Student: The target is a LuxR C-terminal-related transcriptional regulator from Streptomycetaceae, possibly just one domain of it.

Target sequence: MTLTARPGAPLTAAEVEALALTADGLTAHQIAHRLHITRSAVLDRTAAARTKLRARSTTHAVVLAYRTGQLDLDGPDSVLRKVCVLAEQLYTATRQPRSAA

Starting binder: SEKERELREFIEEIERDVEEFEKRLESMSDEEIQERLKKLAELSRELRRRGKELGPEARMRAWPIIKRMFKLLIDVDEVLEERAARR

Every structure and outcome here comes from prediction rather than measurement.

What happens with Q34M+L47R?

Tutor: This variant is predicted to bind better, so it becomes the template, the design that receives the next edits. Both positions lie in the binder's second helix. Gln34 lies against target Tyr91 and Thr94, and methionine keeps both while also reaching Arg95. Binder Arg47 touches target Leu80, just as the leucine does. Methionine's flexible, nonpolar chain may suit that patch, but neither edit is tested alone.

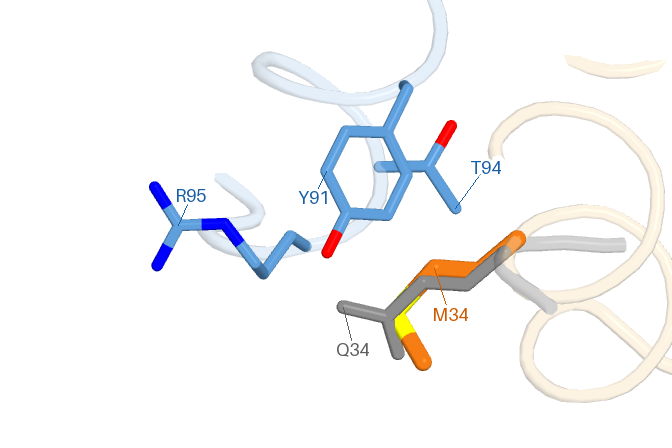
Q34M beside target Tyr91, Thr94 and Arg95, with the old side chain gray, the new one orange and target residues blue. Dashes in these pictures mark polar contacts in a single prediction; the text counts only contacts that most of the models share.

Student: What about S44D+R45K+L73A?

Tutor: Computed binding goes down sharply, and the binder cannot be placed reliably. In the template, binder Leu73, on the third helix, nestles among target Val83, Leu86, Ala87 and Leu90. Alanine would probably leave a hollow there, while binder Asp44 would bring a charge near target Leu80, Val83 and Cys84. R45K preserves the charge facing target Glu88.

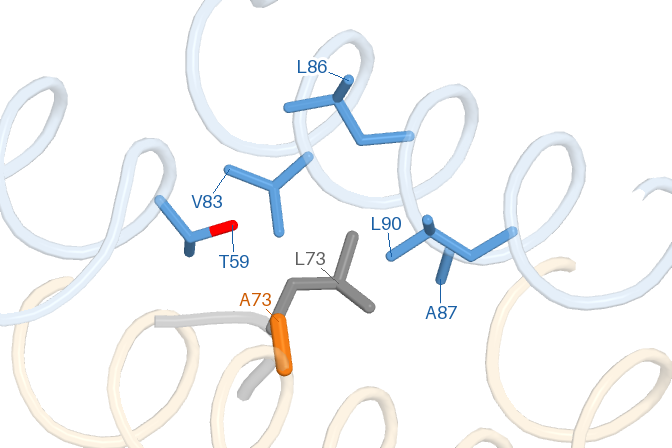
L73A with target Val83, Leu86, Ala87 and Leu90.

Student: How does M34G+D77Q fare?

Tutor: It is predicted to bind worse. With no side chain, binder Gly34 only grazes target Tyr91 and Thr94 and loses Arg95. On the binder's third helix, Gln77 keeps the aspartate's contacts with target Val63 and Leu90. Lost packing at position 34 is the more visible explanation, though removing the charge could also matter.

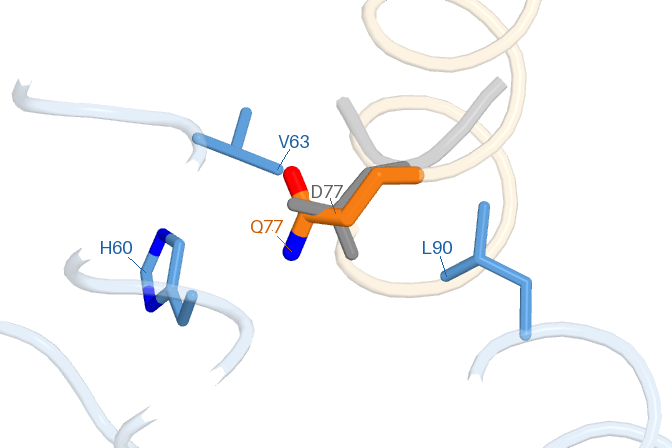
D77Q with target His60, Val63 and Leu90.

Student: And L73I+A84I?

Tutor: That variant is predicted to bind far more weakly, with no dependable bound structure. Isoleucine branches closer to the backbone than leucine, so it may fit the hydrophobic site of binder Leu73 poorly. Binder Ala84, late in the third helix, only brushes target Ala100, but extra bulk there could contribute too.

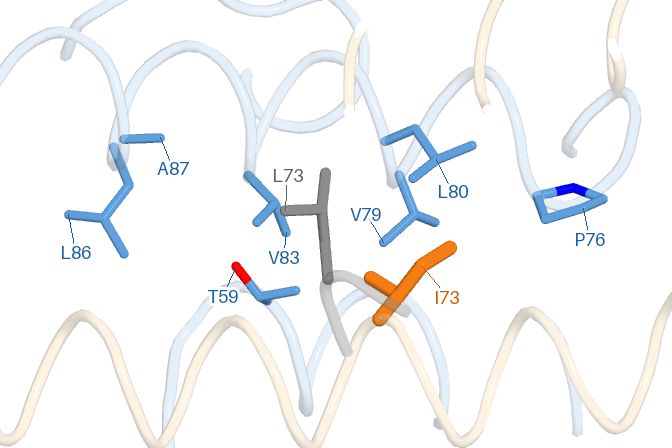
L73I with target residues including Val83, Leu86 and Ala87.

Student: What does D30S+M60F do?

Tutor: Computed binding goes down. Binder position 30, in the second helix, skims target Thr94 as either aspartate or serine. Binder position 60, in the third, rests on target Pro76 as either methionine or phenylalanine. The contacts do not explain the decline.

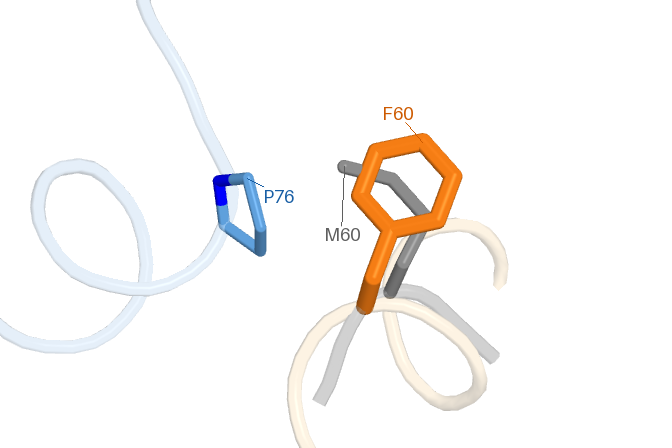
M60F beside target Pro76.

Student: What about R59Y+A85R?

Tutor: It is predicted to bind much worse, and its placement is uncertain. Both edits fall in the binder's third helix. In the template, Arg59 forms a salt bridge with target Asp77, which neutral tyrosine cannot replace. Binder Ala85 sits near target Arg56, so arginine there might add repulsion.

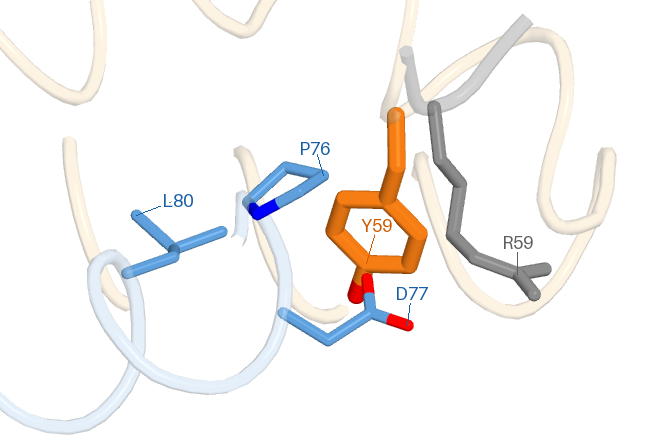
R59Y, overlaid on the template's pose, with target Pro76, Asp77 and Leu80.

Student: How does M34I+F70L turn out?

Tutor: Computed binding goes down steeply, leaving no trustworthy arrangement to inspect. The template's Phe70, in the third helix, spreads its ring across target Tyr66, Leu73, Val79 and Val83. Leucine is also hydrophobic but lacks that broad, flat face. Isoleucine may also lack the reach of binder Met34, so the cause could be shared.

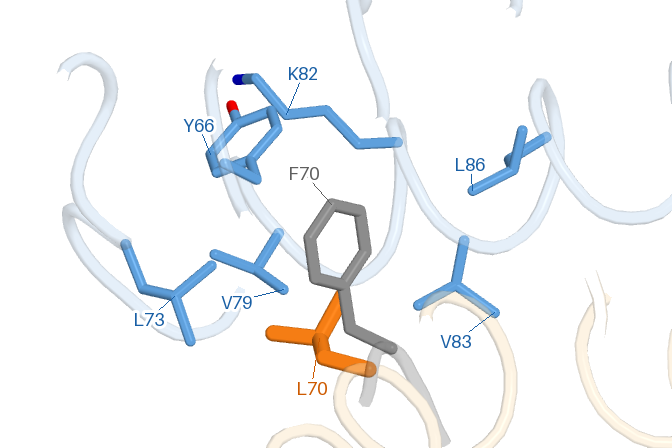
F70L, overlaid on the template's pose, with target Tyr66, Leu73, Val79 and Val83.

Student: And D30E+R45K+I74L?

Tutor: This one is predicted to bind more tightly, and all three edits enter the template. Binder Leu74, in the third helix, retains isoleucine's contacts with target Val63 and Arg67, adds Tyr66, and makes a backbone hydrogen bond to Arg67. Binder Lys45 preserves the salt bridge to target Glu88, and binder Glu30 still hardly meets target Thr94. Leucine's shape plausibly helps, though its effect is not isolated.

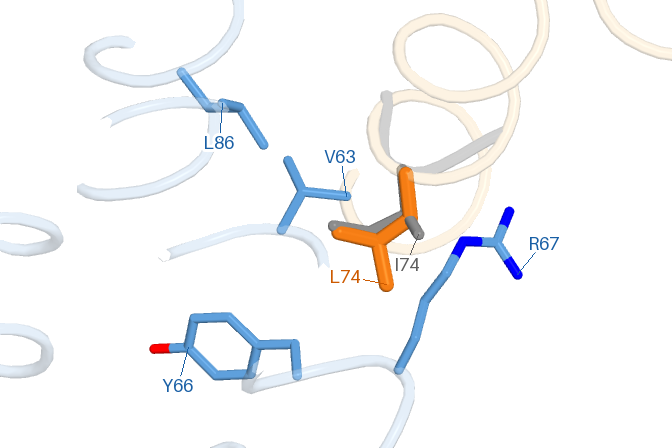
I74L with target Val63, Tyr66, Arg67 and Leu86.

Student: What happens with L74I+D75N?

Tutor: It is predicted to bind more weakly. Returning to isoleucine gives up target Tyr66 and the hydrogen bond to target Arg67. Next door, binder Asp75 loses its salt bridge to that arginine on becoming asparagine. This fits a preference for leucine, but either loss could be responsible.

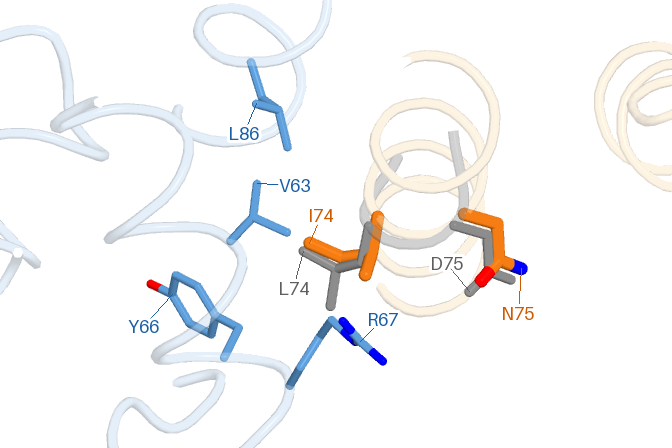
L74I+D75N with target Val63, Tyr66, Arg67 and Leu86.

Student: What does E30D+L37K do?

Tutor: Computed binding goes down a long way, and no convincing complex emerges. Binder Leu37, in the second helix, normally presses against target Leu90 and Tyr91, where burying lysine's charge would probably be costly. E30D merely restores a residue that earlier templates tolerate, making the lysine the likelier cause.

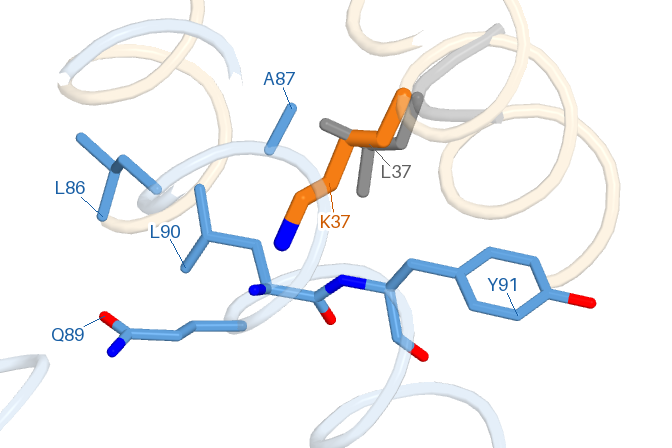
L37K, overlaid on the template's pose, with target Ala87, Leu90 and Tyr91.

Student: How about L74G+L80Q?

Tutor: The variant is predicted to bind worse. Binder Gly74 keeps only faint contact with target Val63 and Arg67, losing Tyr66 and the hydrogen bond. Glycine also tends to destabilize helices. Farther along the same helix, binder Gln80 meets target Thr94 more closely than leucine does, apparently without making up the difference.

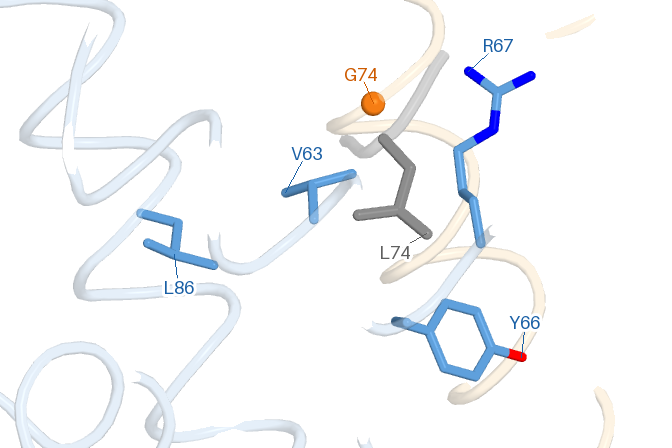
L74G with target Val63, Tyr66, Arg67 and Leu86.

Student: And R48D+F70L?

Tutor: It is predicted to bind far worse, with no reliable docking position. Binder Arg48, in the second helix, lies against target Leu80 and Arg81. Aspartate would remove the like-charge pairing with Arg81, but its short chain might sacrifice that packing. The binder also loses its Phe70 ring again, so the charge reversal cannot be judged separately.

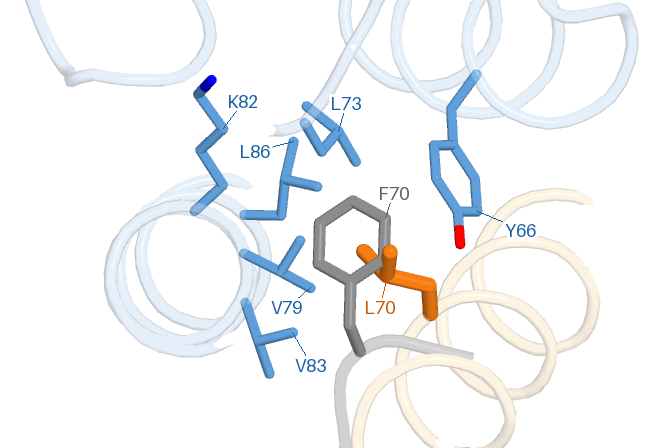
F70L with target Tyr66, Leu73, Val79, Lys82, Val83 and Leu86.

Student: What about I66M+R83M?

Tutor: Computed binding goes up, and the template takes both third-helix edits. Binder Ile66 touches target Pro76, Val79 and Leu80, and methionine trades Pro76 for Val83. Binder Leu37 and Leu40 also gain contacts with target Ala87 and Val83, respectively, although binder Phe70 loses target Val79. Binder position 83 has no lasting target contact before or after. Flexible Met66 may let the helices settle better, but an indirect effect of Met83 remains possible.

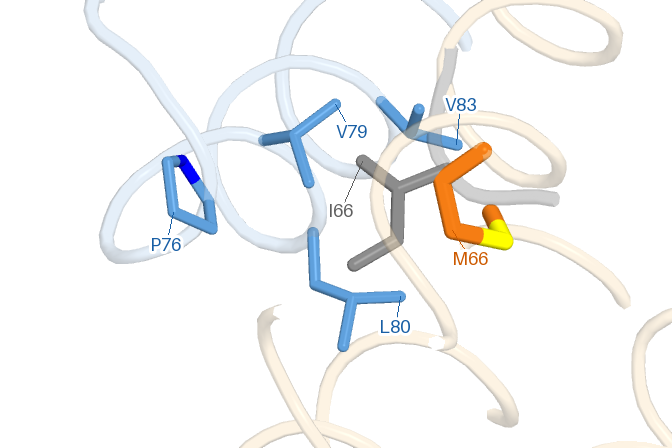
I66M with target Pro76, Val79, Leu80 and Val83.

Student: How does M34Q+W63Q fare?

Tutor: It is predicted to bind more weakly. Binder Trp63, in the third helix, covers target loop residues Leu73, Gly75 and Pro76, along with Val79. The smaller, polar glutamine only brushes Pro76 and Val79. Binder Gln34 also gives up target Arg95, so thinner packing at both sites probably contributes.

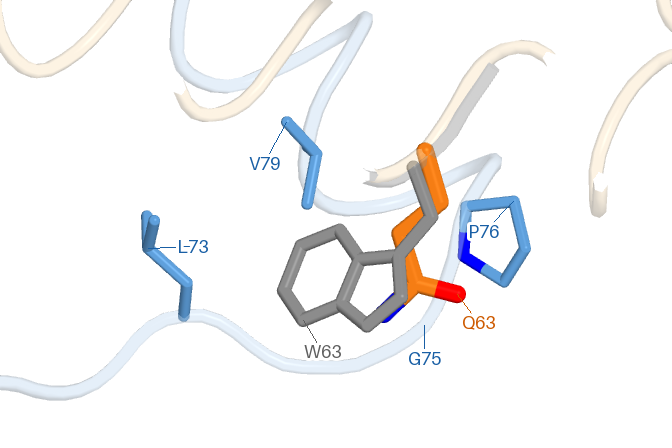
W63Q with target Leu73, Gly75, Pro76 and Val79.

Student: What happens with M34R+D77V?

Tutor: Computed binding goes down. Binder Arg34 still touches target Tyr91 and Arg95, and exchanges packing against Thr94 for a hydrogen bond to its backbone. Binder Val77 keeps target Val63 and Leu90 and adds His60, while binder Val76 loses target Leu90. Adding a positive charge and removing a negative one may be unfavorable near this arginine-bearing end of the target helix.

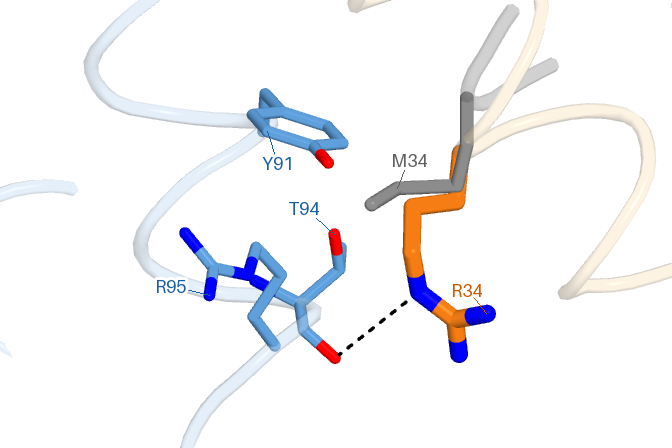
M34R with target Tyr91, Thr94 and Arg95.

Student: And M34E+F70L?

Tutor: This variant is predicted to bind much more weakly. Binder Glu34 keeps target Tyr91 and Thr94 and forms a salt bridge with Arg95. Binder Leu70 holds target Leu73, Val83 and Leu86 but loses Tyr66 and Lys82. Every variant carrying F70L suffers a large predicted loss, which suggests the ring matters, although another edit always accompanies it.

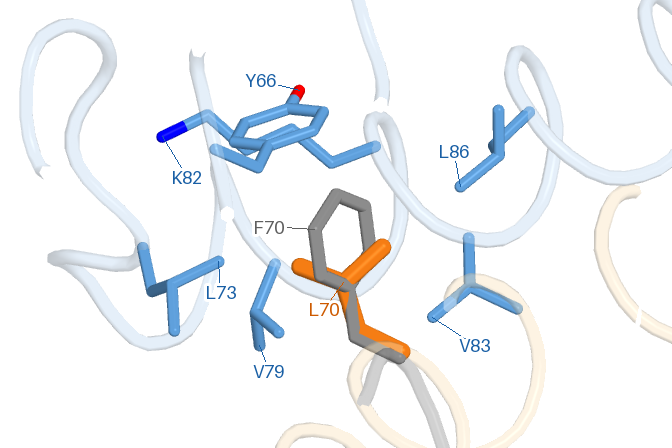
F70L with target Tyr66, Leu73, Lys82, Val83 and Leu86.

Student: What does W63F+L74E+D77A do?

Tutor: It is predicted to bind much worse, and its position is too uncertain to read contacts from. Judging by the template, binder Phe63 would cover less of the target loop than tryptophan. Binder Glu74 would put a charge against target Val63 and Tyr66, and binder Ala77 would offer less surface to target Val63 and Leu90. Any of these could contribute.

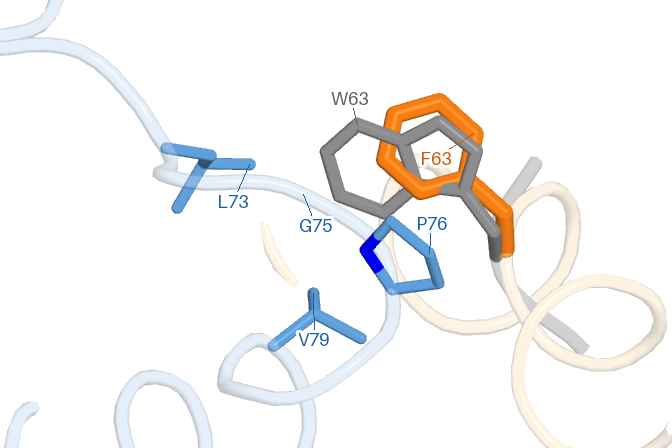
W63F, overlaid on the template's pose, with target Leu73, Gly75, Pro76 and Val79.

Student: How about A41K+F70Y?

Tutor: Computed binding goes down sharply. Binder Tyr70 touches the same target residues as phenylalanine, and binder Lys41, in the second helix, touches target Glu88 as alanine does. However, binder Lys45 loses its salt bridge to Glu88, and binder Arg47 leaves target Leu80. The contacts explain little of so large a drop. Perhaps the hydroxyl is awkward to bury, or the new lysine disturbs its neighbor.

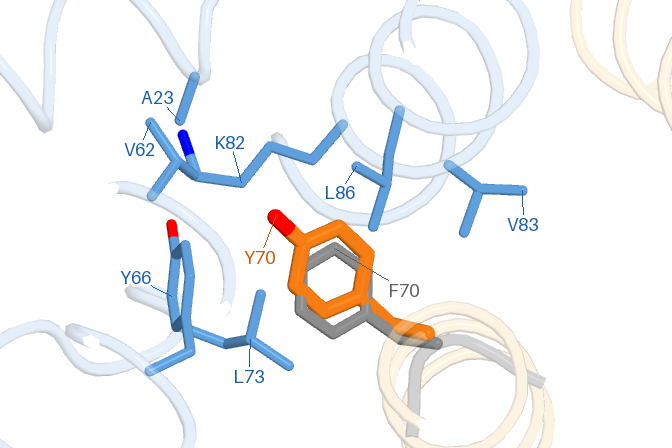
F70Y with target residues including Tyr66, Leu73, Lys82, Val83 and Leu86.

Student: Which design comes out best overall?

Tutor: The template carrying D30E+Q34M+R45K+L47R+I66M+I74L+R83M. It is predicted to bind far better than the starting binder, and its interface is modelled with confidence.

Final binder: SEKERELREFIEEIERDVEEFEKRLESMSEEEIMERLKKLAELSKERRRRGKELGPEARMRAWPIMKRMFKLLLDVDEVLEEMAARR

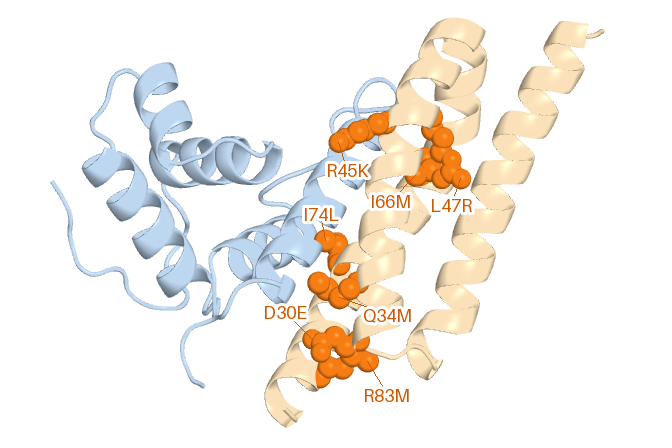
The whole final complex, with the target pale blue, the binder pale orange and side chains that differ from the start as orange spheres.

Student: So what does this target want from a binder?

Tutor: The predictions favor two helices laying closely fitted nonpolar side chains along the target helix from Val79 to Arg95 and the neighboring patch around target Val63 and Tyr66. At the center, they favor binder Phe70, with leucines at 37, 73 and 74. Toward the ends, they favor binder Trp63 over the target loop, Met66 nearby, and Met34 against target Tyr91, Thr94 and Arg95.

Around that core, the modelled interface pairs opposite charges. Binder Lys45 meets target Glu88, binder Arg59 meets target Asp77, and binder Asp75, Glu78 and Glu81 face the target's Arg67, Arg56 and Arg98.

The predictions disfavor shrinking the core side chains, putting charges in place of the leucines, or removing salt bridges. Even mild swaps, such as leucine to isoleucine or phenylalanine to tyrosine, appear in variants with much lower computed binding. Since every variant combines edits, each single-position preference is an inference, with the most consistent large effect pointing to binder Phe70.